Q: What surface of S-adenosylmethionine decarboxylase proenzyme from Pseudomonadota does this nanobody cover?

The target: MMQGAYSPGTHVILDFWDAVGLADFSFIASAMRDAARACSATVLDIRLHQFGGEGGVTGVALLAESHISIHTWPEMGYAALDVFMCGACDAQKAIEPLTHAFKPARHNITILTRGDV

The starting binder: QVQLVESGGGLVQAGGSLRLSCAVSGRTFGLVINGWFRQAPGKEREFVAGILVKSGITYVADSAKGRFTISRDNAKNSVYLQMDSLKPEDTALYYCAAAKEFNQDSLDPPSGYDYWGQGTQVTVSS

Modelled complex:
Amino acid sequence: MMQGAYSPGTHVILDFWDAVGLADFSFIASAMRDAARACSATVLDIRLHQFGGEGGVTGVALLAESHISIHTWPEMGYAALDVFMCGACDAQKAIEPLTHAFKPARHNITILTRGDV
Amino acid sequence: QVQLVESGGGLVQAGGSLRLSCAVSGRTFGLVINGWFRQAPGKEREFVAGILVKSGITYVADSAKGRFTISRDNAKNSVYLQMDSLKPEDTALYYCAAAKEFNQDSLDPPSGYDYWGQGTQVTVSS
Repeated sequence: MMQGAYSPGTHVILDFWDAVGLADFSFIASAMRDAARACSATVLDIRLHQFGGEGGVTGVALLAESHISIHTWPEMGYAALDVFMCGACDAQKAIEPLTHAFKPARHNITILTRGDV
Repeated sequence: QVQLVESGGGLVQAGGSLRLSCAVSGRTFGLVINGWFRQAPGKEREFVAGILVKSGITYVADSAKGRFTISRDNAKNSVYLQMDSLKPEDTALYYCAAAKEFNQDSLDPPSGYDYWGQGTQVTVSS
């Protein structure tokens, strides 16, 4: 039985500057999995690609509830992330674990409601 | 179709405390942030504190840091501003605000908020 009626999705967009771990493939995958757990989301698959040995990482965590995506630029200390989840999940709960994992010196958070009718 | 109703204002002596409440009702799905603003006579409306609805992350203006605490009761759909160590310069009309979008760079401007209450007066005497 579905929980409640339709509700809008939440899209959390994160910009991290001077962050750490941006070339660490396994660390990034673990951080994405932990963020999904904090949102009570179910991970279906995680697909990451690393550009060269110490290059940036791009990829997605596919969730039953939508997705988390990341693209890192280790050479600039910058990571672009987004967390999109249907209204049953709490995408905002990804903010603290991602921030604590990547330890950016500066960050920006944008939150959008998607599908508000 | 989001309604915000503030309460808890009043007259208090400097050094005292007040707790403001904001009841949030109507079509509240998709609200992502609640905030408190204030406006002193002859001044522009200024940000006091904000709270992200689901995560509970809070933001507090420098002028209120250490003295004011914002919180939210999700079961009651209510937002609170605990104001301690009040000063005469805290005298203002206090507004509850909310939005269905949040950008951290737009936290402070009133234009970043879609819904507003009518305000509750706080007067701090010396």

A: It covers a helix, a strand and nearby loops. Binder CDR2 meets the helix around target Q92, CDR3 pairs with the strand from N108 to T113, and CDR1 reaches both and the target's tail. Numbering is sequential along each chain. Structures and outcomes alike are computed predictions, not measurements.

Q: Does the first trial, S to A at binder position 55 with P to L at 109, impair binding?

A: No, predicted binding improves, making this the current lead. Alanine gives up serine's side-chain hydrogen bond to target Q92 but keeps the backbone bond and packing. Binder position 109 has no lasting contact either way, so the contacts leave the gain unexplained.

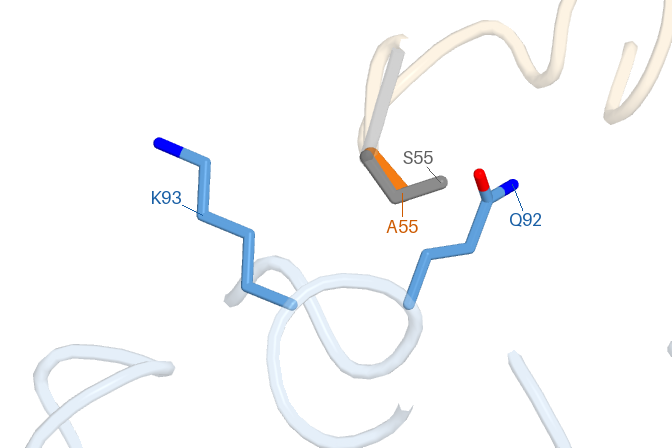
S to A at binder position 55 beside target Q92 and K93, with the old side chain gray, the new orange and the target blue. Dashes in these pictures mark polar contacts in a single prediction; the description keeps to bonds found in a majority of the models.

Q: Compared with the current lead, does F to S at 29 with D to N at 105 improve binding?

A: Yes, modelled binding improves, and both carry forward. Serine largely lets go of target P8, while asparagine hydrogen-bonds through backbone and side chain to target N108, which aspartate only grazes. Those bonds may explain the gain, though neither substitution is tested alone.

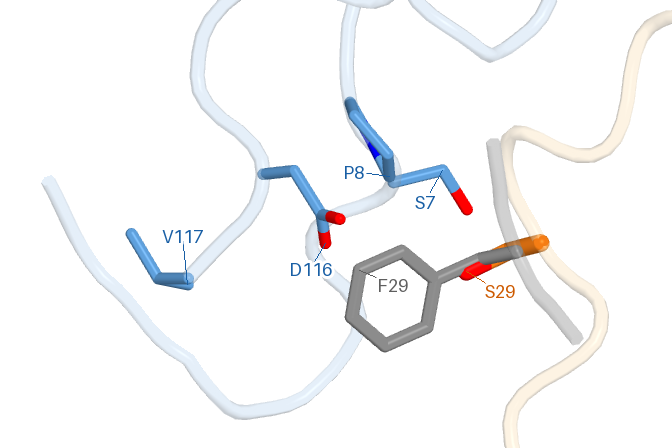
F to S at binder position 29, near target S7, P8, D116 and V117.

Q: Does A to Q at 55 with N to T at 105 improve or worsen binding?

A: It worsens predicted binding greatly. Glutamine reaches target I95, but binder V32, K54 and position 55 lose their backbone bonds to Q92, suggesting crowding at the helix. Threonine also forfeits the side-chain bond to target N108.

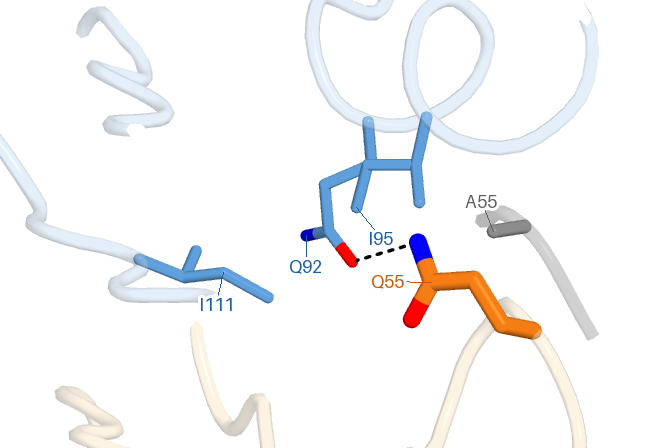
A to Q at binder position 55, with target Q92, I95 and I111.

Q: Does Y to F at 59 with N to Y at 105 impair binding?

A: Yes, computed binding is impaired. Tyrosine at 105 rests against target N108 without asparagine's hydrogen bonds, and position 59 loses its faint touch on target I109.

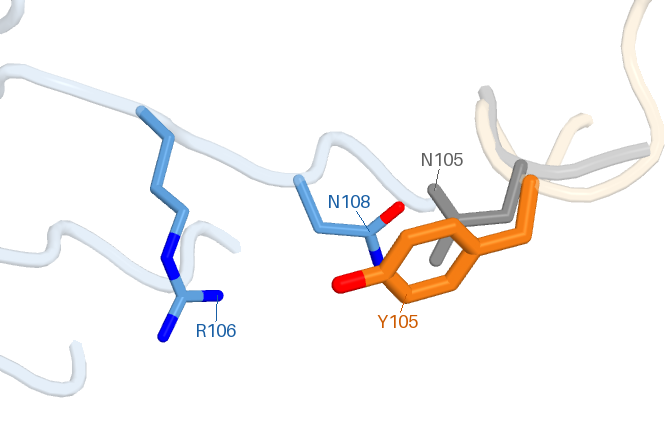
N to Y at binder position 105, beside target R106 and N108.

Q: Against the current lead, does V to T at 53 improve binding?

A: Yes, predicted binding improves, and the substitution is kept. Threonine is about valine's size but carries a hydroxyl, and a glancing contact with target Q92 becomes a hydrogen bond. That apparently outweighs losing a salt bridge between binder K54 and target D90.

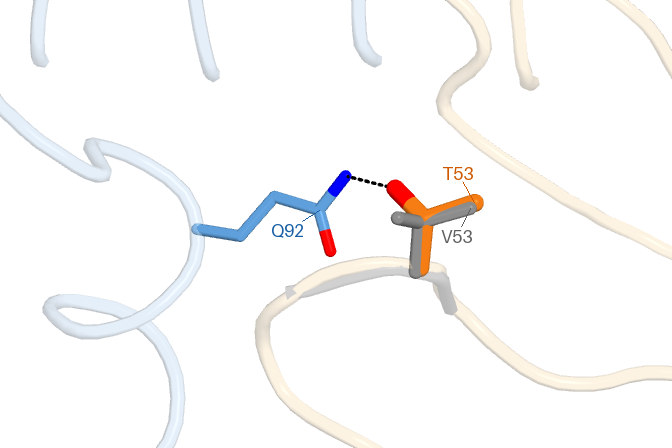
V to T at binder position 53, beside target Q92.

Q: Is binding better or worse with K to R at 54 and I to V at 57?

A: Worse, in the prediction. Arginine forms a salt bridge with target D90, but the shorter valine loses target I95 while keeping E96. Nonpolar packing on the helix may matter more than the charge pair.

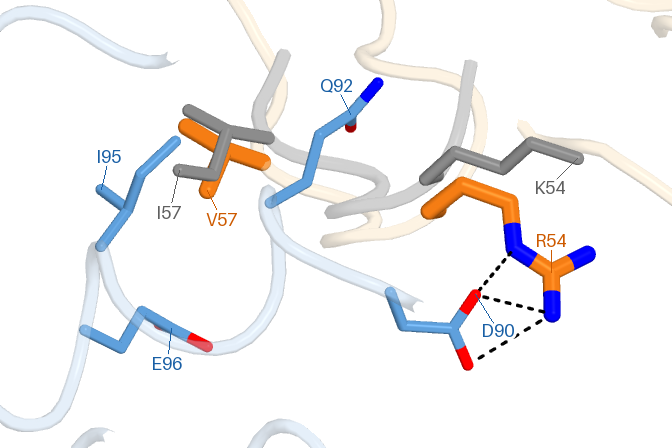
K to R at binder position 54 and I to V at 57, with target D90, Q92, I95 and E96.

Q: Does Y to F at 59 alone impair binding?

A: No, modelled binding is left intact, and the current lead stays. The light touch on target I109 goes, as does binder Q104's packing against N108. The hydroxyl seems dispensable, which points to tyrosine at 105 as the liability in the earlier pair.

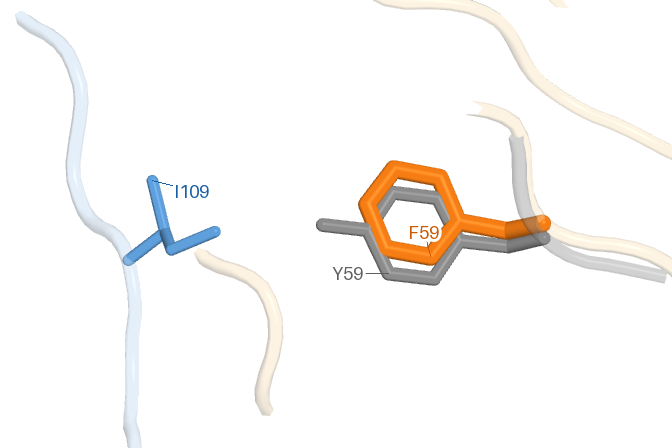
Y to F at binder position 59, near target I109.

Q: Does F to S at 102 with N to L at 103 improve on the current lead?

A: No, predicted binding declines sharply. In the current lead, binder F102 lies across target I109 and I111, while N103 only skims the strand. The variant cannot be placed reliably, so its contacts are unknown, though losing that hydrophobic cover is a plausible cause.

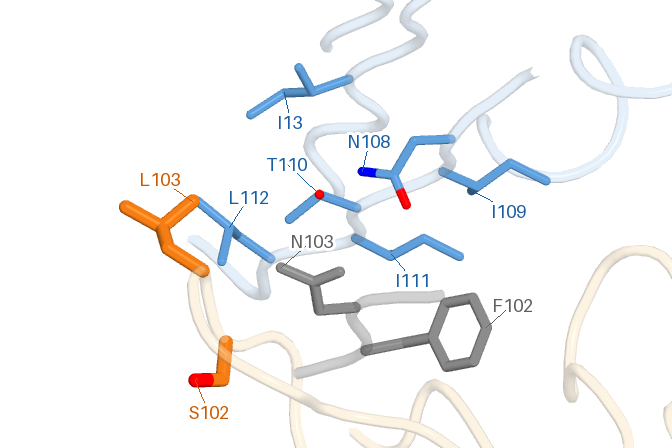
F to S at binder position 102 and N to L at 103, laid onto the earlier design's pose beside target I13 and N108 through L112.

Q: Does G to M at 30 with A to Y at 55 improve or worsen binding?

A: It makes computed binding far worse. Methionine adds packing on target T113 and D116, and tyrosine reaches K93 and E96. Yet binder V32 and T53 lose their bonds to target Q92, and binder I57 leaves E96. The added bulk probably displaces more useful contacts.

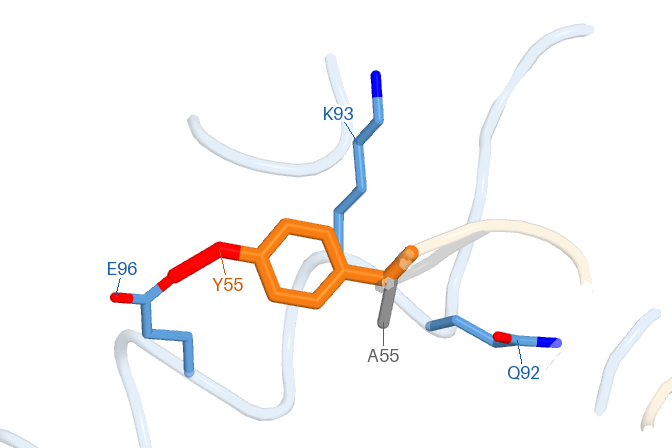
A to Y at binder position 55, with target Q92, K93 and E96.

Q: Does S to G at 29 with F to I at 102 impair binding?

A: Yes, binding is predicted to weaken. Position 29 stays marginal. Isoleucine keeps the backbone bond and packing with target I111 but misses I109, and binder N105 loses its side-chain bond to N108. Being hydrophobic may not suffice without the ring's reach.

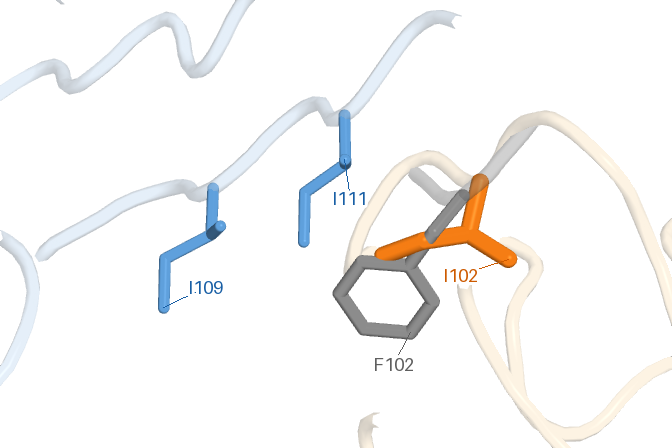
F to I at binder position 102, beside target I109 and I111.

Q: Compared with the current lead, does N to D at 34 improve binding?

A: No, expected binding is on a par, and the substitution is not kept. Neither residue makes a stable target contact. Binder R27 loses its bond to the backbone of target V117 at no evident cost.

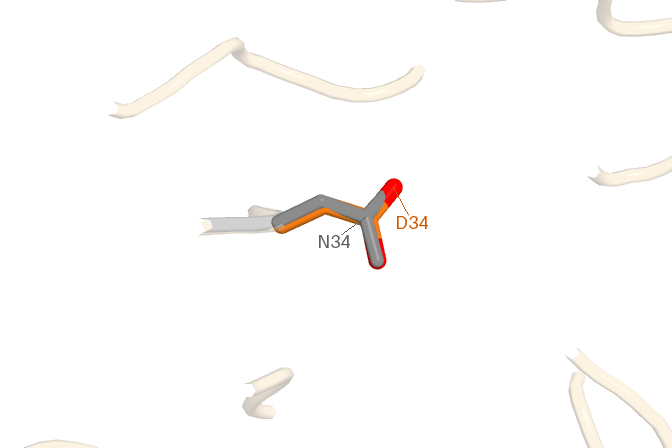
N to D at binder position 34, with no target residue close enough to draw.

Q: Does R to F at 27 with F to N at 102 help or hurt?

A: It hurts predicted binding badly. Position 27 lets go of target V117. Asparagine keeps the backbone pairing with target I111 but packs against neither isoleucine. Since the previous trial tolerates losing the V117 bond, the missing ring at 102 is the likelier cause.

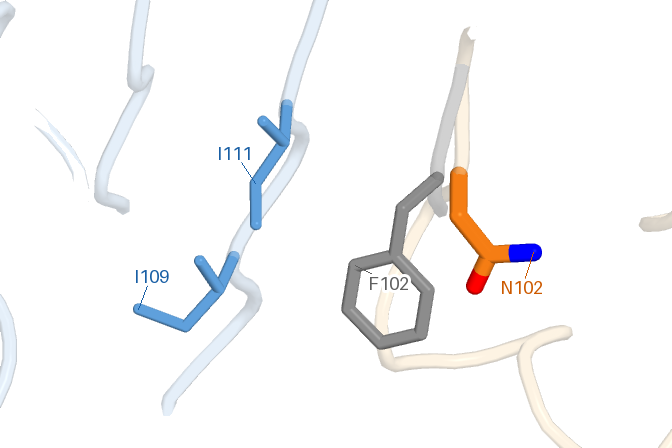
F to N at binder position 102, beside target I109 and I111.

Q: Does L to F at 52 with F to M at 102 impair binding?

A: Yes, modelled binding is severely impaired. Position 52 extends its packing from target I111 to I95 and I109, while methionine holds I111 but loses I109. A ring arriving from CDR2 apparently cannot replace the one in CDR3, and may itself crowd the site.

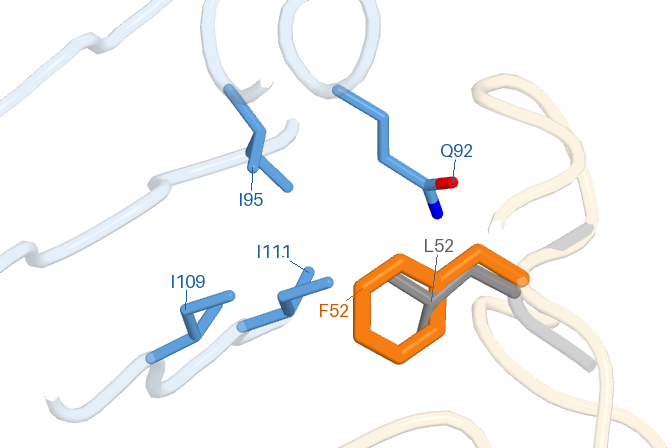
L to F at binder position 52, with target Q92, I95, I109 and I111.

Q: Does K to L at 54 with N to Q at 103 bind better than the current lead?

A: No, predicted binding declines. Leucine preserves lysine's contacts with target D90 and Q92, and glutamine settles against T110. Binder V32, however, loses its backbone bond to Q92, which may account for the decline.

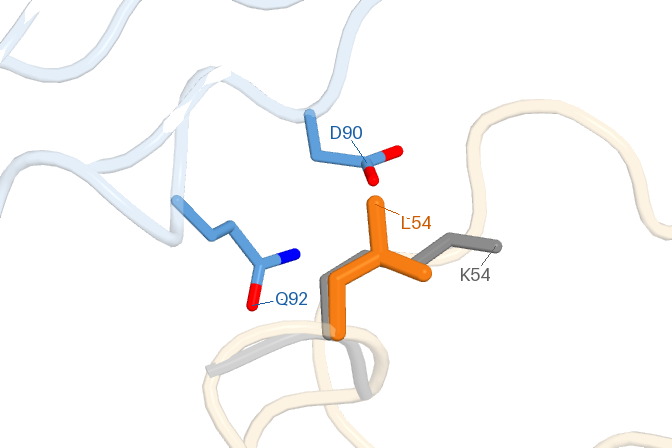
K to L at binder position 54, beside target D90 and Q92.

Q: Does A to S at 55 with E to N at 101 improve or worsen binding?

A: Neither; the prediction looks neutral, so the current lead stands. Serine regains its bond to target Q92, and asparagine stays against L112 while bonding to the T113 backbone. Extra hydrogen bonds need not pay, perhaps because polar groups must shed water to form them.

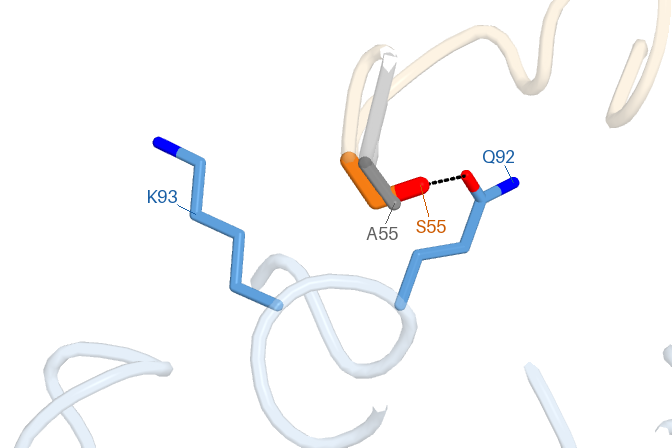
A to S at binder position 55, beside target Q92 and K93.

Q: Does K to E at 54 with F to L at 102 impair binding?

A: Yes, computed binding falls steeply. Glutamate bonds to the backbone of target A91 and Q92 but brings a negative charge close to D90. Leucine keeps target I111 and loses I109, and binder N105's side-chain bond to N108 disappears. Repulsion and lost packing may both contribute.

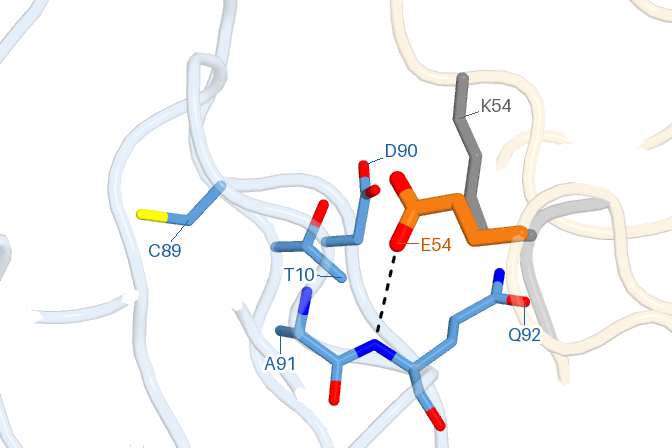
K to E at binder position 54, with target residues including D90, A91 and Q92.

Q: Which design is best overall?

A: The one with S29, T53, A55, N105 and L109, predicted to bind far better than the start through a confidently modelled interface: QVQLVESGGGLVQAGGSLRLSCAVSGRTSGLVINGWFRQAPGKEREFVAGILTKAGITYVADSAKGRFTISRDNAKNSVYLQMDSLKPEDTALYYCAAAKEFNQNSLDLPSGYDYWGQGTQVTVSS

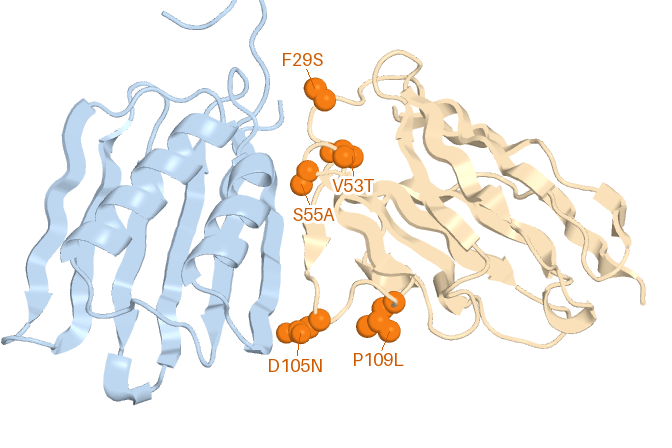
The final complex, with the target pale blue, the binder pale orange and side chains that differ from the start as orange spheres.

Q: What does this target want from a binder?

A: Along the strand, the predictions favor backbone pairing by binder K100, F102 and Q104, a phenylalanine at 102 spanning target I109 and I111, and asparagine at 105 bonding to target N108. At the helix, they favor backbone bonds to target Q92 from binder positions 32, 54 and 55, a threonine hydroxyl at 53, a small residue at 55, and isoleucine at 57 covering target I95 and E96.

They disfavor replacing binder F102, adding bulk at 55, or placing an acid beside target D90, though each of these warnings rests on paired substitutions.